A phenylalanine in a short loop between helices is the landmark of this site on the DUF86 domain-containing protein from Meiothermus. The helices around it offer a nanobody a mix of aliphatic and charged side chains.

Target sequence: MRHPTPPNPHLQKRVYLEQMQEAARRVLRYTAGMKLADFAADLRTQDAVRHNLHRLGTMAAAMHPSLREELPELDWRSILDLPDLVSHLHFGIQDEILWDLIRRTLPYWLVVLEEALEQSV

Starting nanobody: QVQLVESGGGLVQPGGSLRLSCAASGFTPRRYDMIWVRQAPGKGPEWIAFIIKSMWFKRDDSTKGRFTISRDNAKNTLYLQMTSLKPEDTALYYCARVNESTETIDYRGPGTQVTVSS

Here is the predicted structure of the unmutated complex.
């Protein structure tokens, strides 16, 4: 038999949450110990941050909406907007916008993701 | 027909607070990126806050968390709450609409003057 078994929605949930967690962890690791001036001058790190924020958003979008509703503590609306956010230059101040997200918001999302994955069945 | 009108500025002593308003008409602010900018005498414009869809972003700068942004969608109004004001916050404050396709400000208000002095 060559027909694949349809994926279990809860196995899909864990896979996507793990990819979201890894993307967020990479952003925080890549920017650890930096100040804004360091980040603004480091185009490679900016590219890596944009890539991982884009993946964070696309992994969230790929998850079935009912599974997102099972974790209301996460700001899904903002996360789903990430691919669009990183695709625009924002007056050439995208580095400052990304920096505010990294410093003020992303660590909170990561805590929620880590707690959800520890409790997932 | 698009219009932005700021209000709430004035003279305030150091340590004081002000709430600026930006009333929008002729468009739906929720559908656009919006920005708060200030311009002090003899200086270039300085962005303070950027509002993108469901998120808002603050500049990592000398405001040090003293400014808070909000939006009242029912009134089509943006707010800038300013606390612990310092003389260096003296500037013309204005809001503007951003055209994402051109990445430029396409409409701005006349601004409201904030003067912080003893």
């Amino acid at each position: 038999m060559r027909h694949p078994t349809p994926p279990n929605p809860h196995l899909q949930k864990r896979v996507y949450l793990e990819q979201m967690q890894e993307a967020a962890r990479r952003v925080l690791r890549y920017t650890a110990g930096m100040k804004l001036a360091d980040f603004a001058a480091d185009l490679r790190t900016q590219d890596a941050v944009r890539h991982n924020l884009h993946r964070l958003g696309t992994m969230a979008a790929a998850m079935h909406p009912s599974l997102r509703e099972e974790l209301p503590e996460l700001d899904w609306r903002s996360i789903l907007d990430l691919p669009d956010l990183v695709s625009h230059l924002h007056f050439g101040i995208q580095d400052e916008i990304l920096w505010d997200l990294i410093r003020r918001t992303l660590p909170y999302w990561l805590v929620v993701l880590e707690e959800a994955l520890e409790q997932s069945v | 027909q698009v219009q932005l009108v700021e209000s709430g500025g004035g003279l305030v002593q150091p340590g004081g607070s002000l709430r600026l308003s930006c009333a929008a008409s002729g468009f739906t602010p929720r559908r656009y990126d919006m920005i708060w900018v200030r311009q002090a005498p003899g200086k270039g414009p300085e962005w303070i806050a950027f509002i993108i869809k469901s998120m808002w972003f603050k500049r990592d700068d000398s405001t040090k968390g003293r400014f808070t942004i909000s939006r009242d969608n029912a009134k089509n109004t943006l707010y800038l709450q300013m606390t612990s004001l310092k003389p260096e916050d003296t500037a013309l404050y204005y809001c503007a609409r951003v055209n994402e396709s051109t990445e430029t400000i396409d409409y701005r208000g006349p601004g409201t003057q904030v003067t912080v002095s003893s």

All structures and binding outcomes here come from prediction, not measurement. Numbering runs sequentially along each chain, without an antibody scheme. Each candidate makes a replacement in the template, the best binder so far.

## Candidate 1: M55Q

In CDR2, the binder's M55 rests against the target's S78. With glutamine there, the nanobody is predicted to bind far worse, and the template stands. No reliable pose emerges, but a polar amide may be a poor substitute for a greasy thioether.

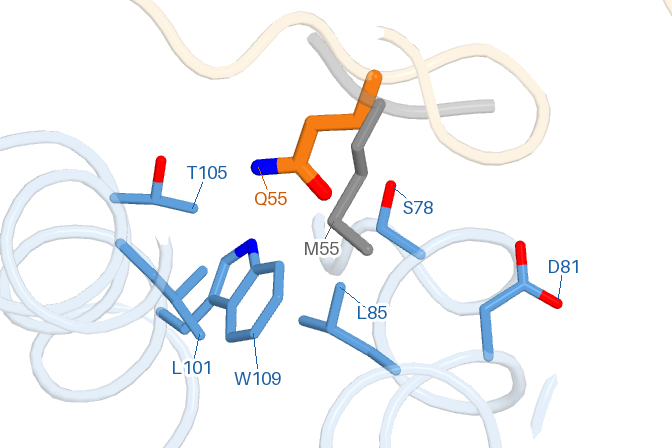
M55Q, with the old side chain in gray, the new in orange, and target residues including S78, L85 and W109 in blue. In every panel, a dashed line is a polar contact in that particular model; the discussion ignores those that don't recur across predictions.

## Candidate 2: K58E

K58, also in CDR2, makes a backbone hydrogen bond to the target's D100. Reversing its charge gives worse predicted binding, so lysine stays. The pose is uncertain, though repulsion between glutamate and D100 is a plausible cause.

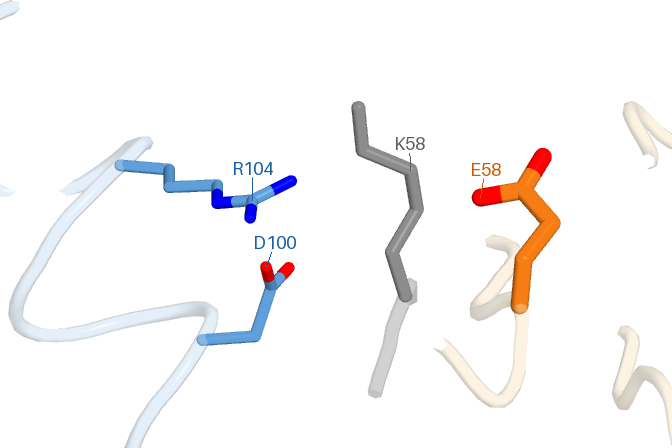
K58E beside the target's D100 and R104.

## Candidate 3: E103N

E103 in CDR3 touches the target's L89 and hydrogen bonds to its backbone. The asparagine candidate is predicted to bind worse and is set aside. It cannot be placed with confidence; a shorter, neutral side chain probably holds the loop backbone less well.

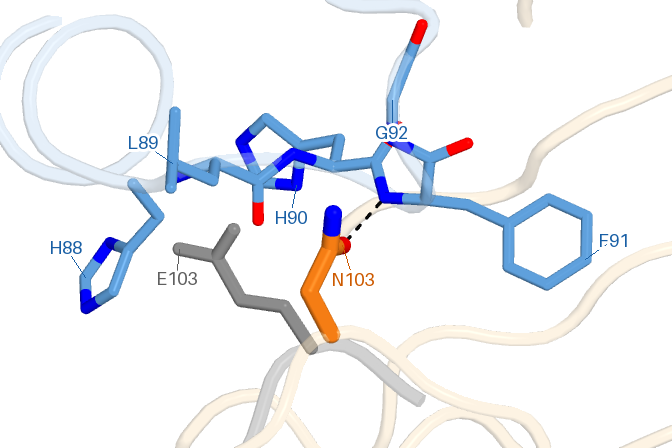
E103N with the target loop from H88 to G92.

## Candidate 4: E100R

The binder's E100, in CDR3, lies against the target's H88 and near the like charge of D84. Arginine is predicted to bind better, and E100R enters the template. It keeps the H88 contact and forms a salt bridge with D84, while the binder's I35 loses touch with the target's F91. Turning repulsion into attraction likely explains the gain.

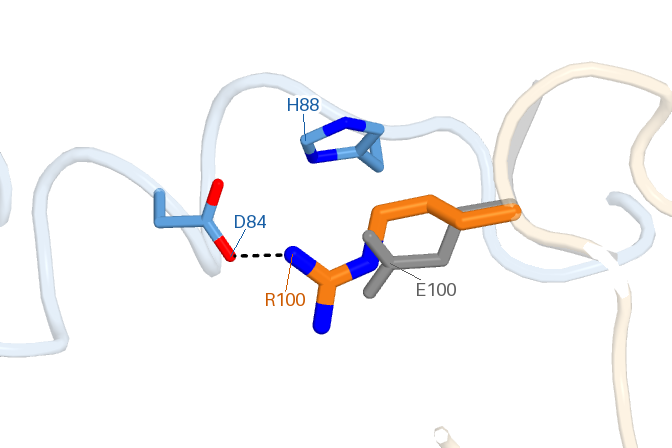
E100R beside the target's D84 and H88.

## Candidate 5: K58E

In the new template, K58 still bonds through its backbone to the target's D100 and also lies against the similarly charged R104. Predicted binding is far worse with glutamate, which is not kept. There is no dependable pose, but any attraction to R104 seems outweighed by placing an acid near D100.

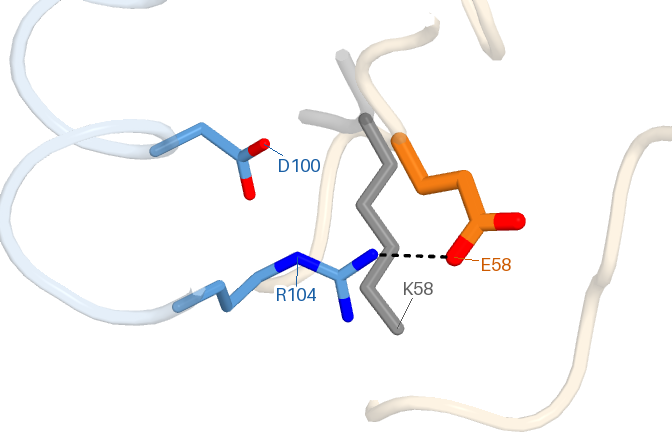
K58E with the target's D100 and R104.

## Candidate 6: M55H

Histidine takes the place of M55, which contacts the target's S78. This candidate is predicted to bind much worse, leaving methionine in place. Its pose is unresolved. As with glutamine, polarity may be unwelcome near the target's L85, L101 and W109.

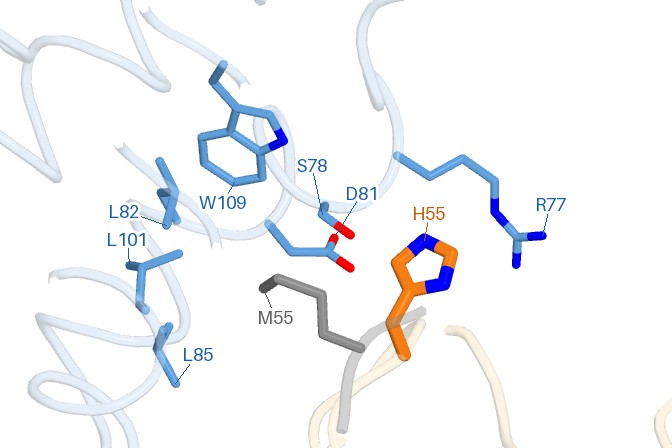
M55H among target residues including S78, L85, L101 and W109.

## Candidate 7: F50K

F50 in CDR2 sits against the target's H90, F91, I93 and I97. Lysine makes predicted binding far worse, and the template is unchanged. No convincing pose results, presumably because a charge now faces the largely hydrophobic patch that the ring covered.

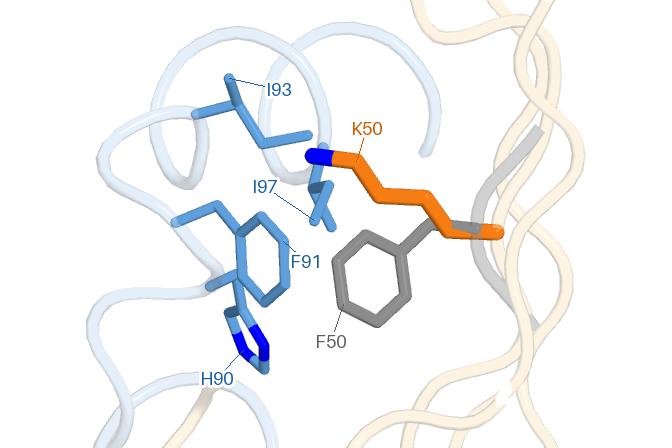
F50K with the target's H90, F91, I93 and I97.

## Candidate 8: P29L

P29 in CDR1 has no consistent contact with the target. The leucine candidate is predicted to bind better and becomes the template. Leucine makes no lasting contact either, but the binder's W47 and I52 pick up the target's I97, and its K53 forms a salt bridge with D81. The binder's R30 eases away from the target's R77, while E103 loses a bond to the F91 backbone. The effect looks indirect, perhaps through a CDR1 backbone freed of proline.

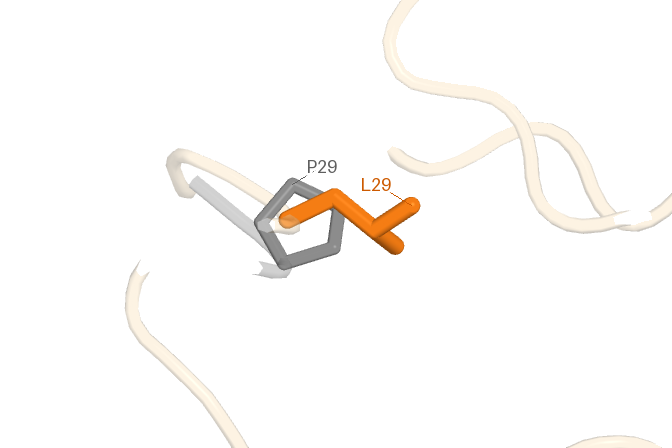
P29L, with no target residue near enough to draw.

## Candidate 9: W56S

W56 in CDR2 leans on the target's R104 and makes a backbone hydrogen bond to it. Predicted binding is better with serine, so W56S is carried forward. The hydrogen bond survives without the packing, and neighbouring S54 loses a backbone bond to the target's D81. These contacts do not explain the gain, though they suggest the indole is dispensable.

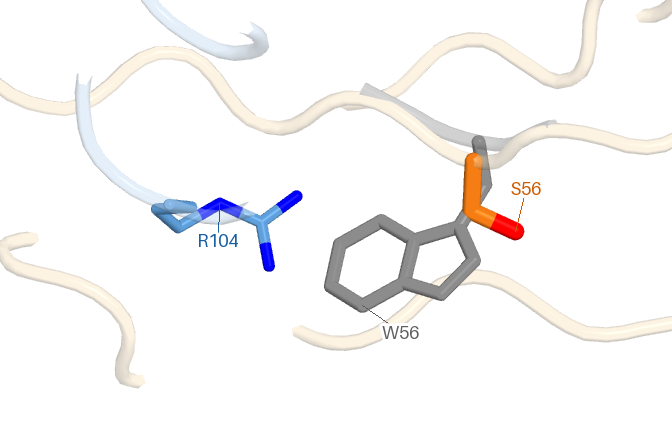
W56S beside the target's R104.

## Candidate 10: K58L

Leucine replaces K58, whose backbone bonds to the target's D100 while its charged side chain lies along R104. The result is predicted to bind better and takes over as template. Leucine preserves both the backbone bond and the packing. It probably relieves repulsion from R104 without opposing D100, as glutamate would.

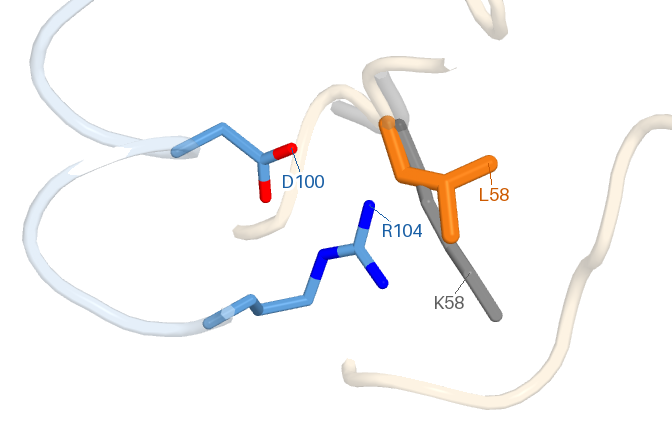
K58L with the target's D100 and R104.

## Candidate 11: F50Y

The binder's F50 now contacts the target's F91 and I97. Adding a hydroxyl gives worse predicted binding, so phenylalanine remains. Tyrosine keeps those contacts and also touches and hydrogen bonds to H90, but the binder's W47 and I52 both lose I97. The new bond apparently does not repay the disturbed packing.

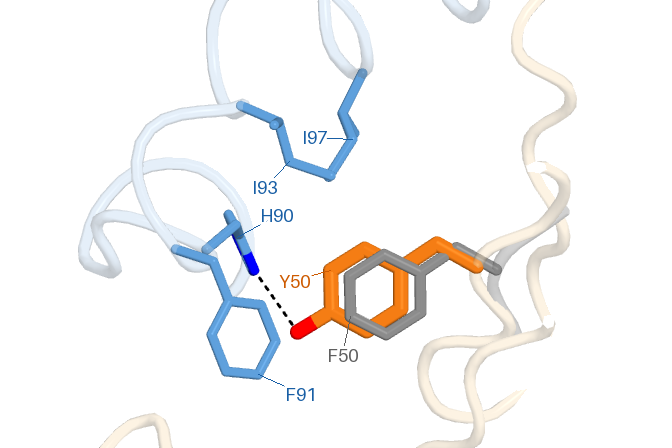
F50Y among the target's H90, F91, I93 and I97.

## Candidate 12: R30Q

In this template, R30 of CDR1 is again near the positive charge of the target's R77. Glutamine is predicted to bind about as well and is not adopted. It removes the pairing of like charges but finds no stable partner, suggesting that this repulsion costs little.

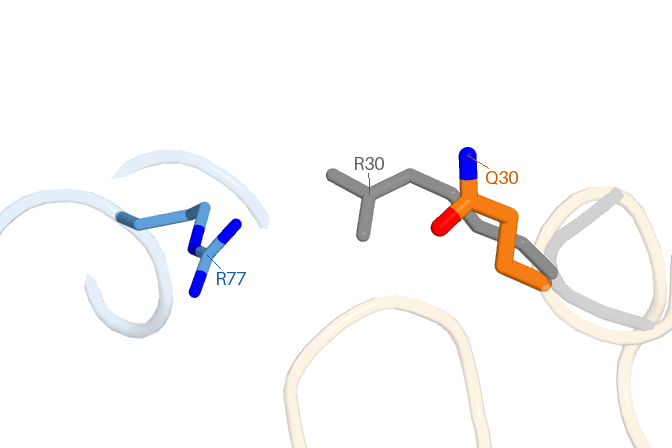
R30Q near the target's R77.

## Candidate 13: E103D

The binder's E103 lies against the target's H88 and L89, hydrogen bonding to the backbone of L89 and H90. Shortening it to aspartate leaves predicted binding essentially unchanged, and glutamate stays. Aspartate shifts both packing and backbone bonds to H90 and F91, and the binder's F50 gains the target's I93. Either carboxylate seems able to engage this loop.

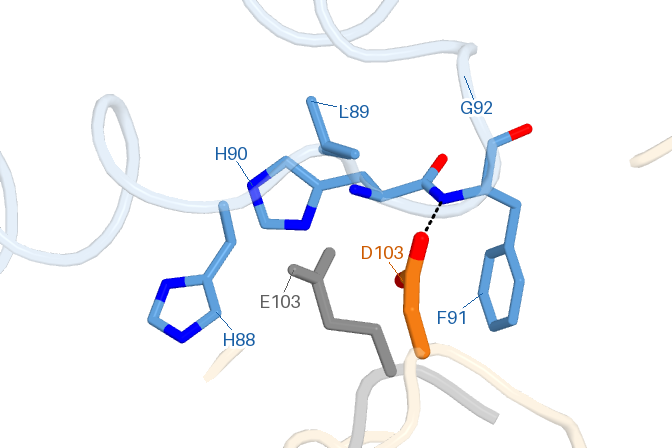
E103D with the target loop from H88 to G92.

## Candidate 14: E103W

Tryptophan replaces the same glutamate, which holds the target's backbone at L89 and H90. This candidate is predicted to bind far worse and is dropped. The new residue spreads over H88 through F91 and I93, bonding to the H88 backbone. CDR2 gains some contacts, including M55 with the target's W109, but F50 loses F91, I52 loses H90, and S54 loses its bond to S78. Broader contact apparently cannot offset the missing carboxylate and the rearranged interface.

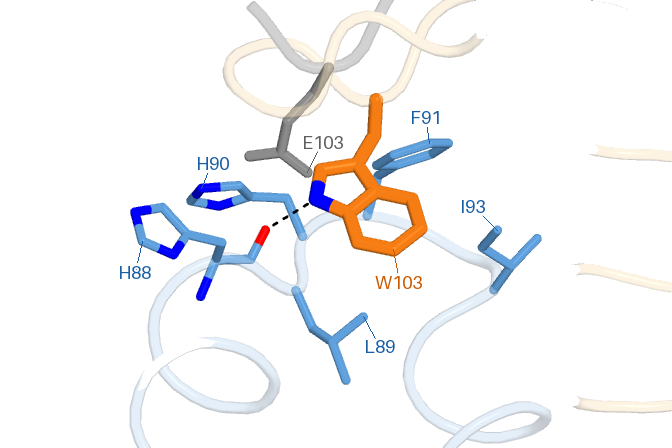
E103W with the target's H88, L89, H90, F91 and I93.

## Candidate 15: E103F

Phenylalanine puts a smaller ring where E103 meets the target's H88, L89 and H90. Predicted binding is much worse, so the template holds. The ring touches only L89 and cannot make the backbone bonds. The binder's I52 also loses the target's H90, and V98 and I105 lose F91, suggesting that the acid helps seat the loop against its other partners.

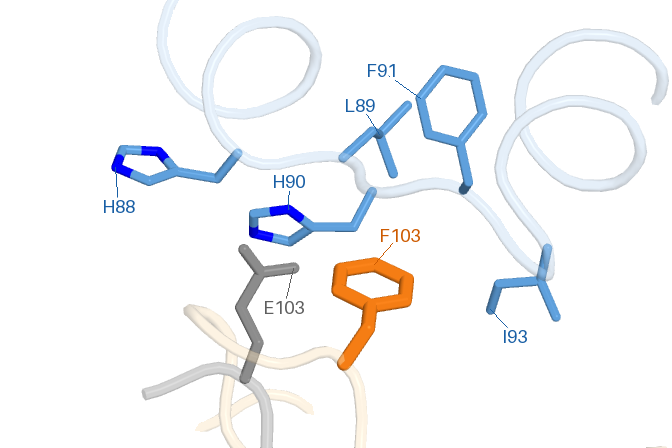
E103F beside the target's H88, L89, H90, F91 and I93.

## Candidate 16: M55Q

Glutamine is tried where the binder's M55 now touches the target's L85 as well as S78. It is predicted to bind far worse, and methionine is retained. Again there is no trustworthy pose; the apparent need for a nonpolar side chain persists despite the gains elsewhere.

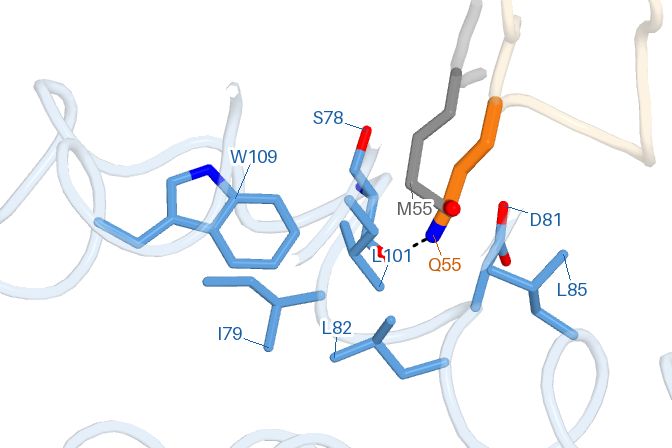
M55Q among target residues including S78, L82, L85 and W109.

## The resulting design

The best design is candidate 10, carrying P29L+W56S+K58L+E100R. It is predicted to bind far better than the start, with a confidently modelled interface.

Final sequence: QVQLVESGGGLVQPGGSLRLSCAASGFTLRRYDMIWVRQAPGKGPEWIAFIIKSMSFLRDDSTKGRFTISRDNAKNTLYLQMTSLKPEDTALYYCARVNRSTETIDYRGPGTQVTVSS

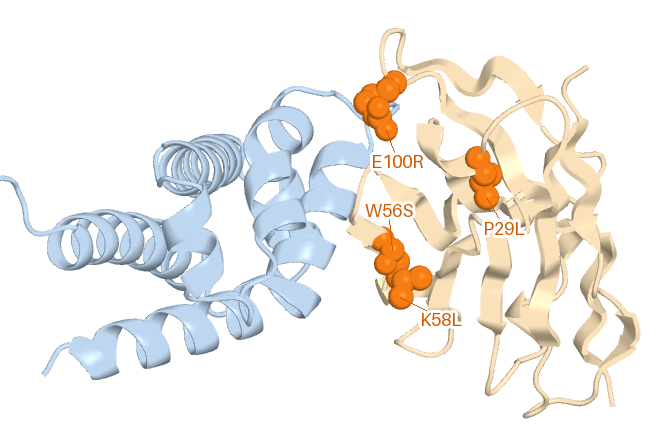
The final complex, with the target in pale blue, the binder in pale orange and side chains that differ from the start as orange spheres.

## What this target wants

The predictions favor a hydrophobic core, with the binder's W47, F50, I52 and F57 covering the target's L85, F91, I93 and I97, and V98 and I105 also meeting F91. Among the residues tried, phenylalanine suits binder position 50, methionine 55, and either acid 103, facing the loop backbone. Around this core, the binder's K53 and R59 pair with the target's D84 and E96, and S54 hydrogen bonds to S78 and D81.

Binder positions 56 and 58 make backbone bonds and do best in the models with a small serine and an uncharged leucine, respectively. Leucine is favored over proline at 29, probably indirectly. Arginine is favored over glutamate at 100, although its salt bridge does not persist in the final model, so removing the acid near the target's D84 may matter most.

The predictions argue against acids at binder positions 58 and 100, polar replacements at 50 and 55, and an amide or aromatic ring at 103, even when the replacement adds contacts of its own.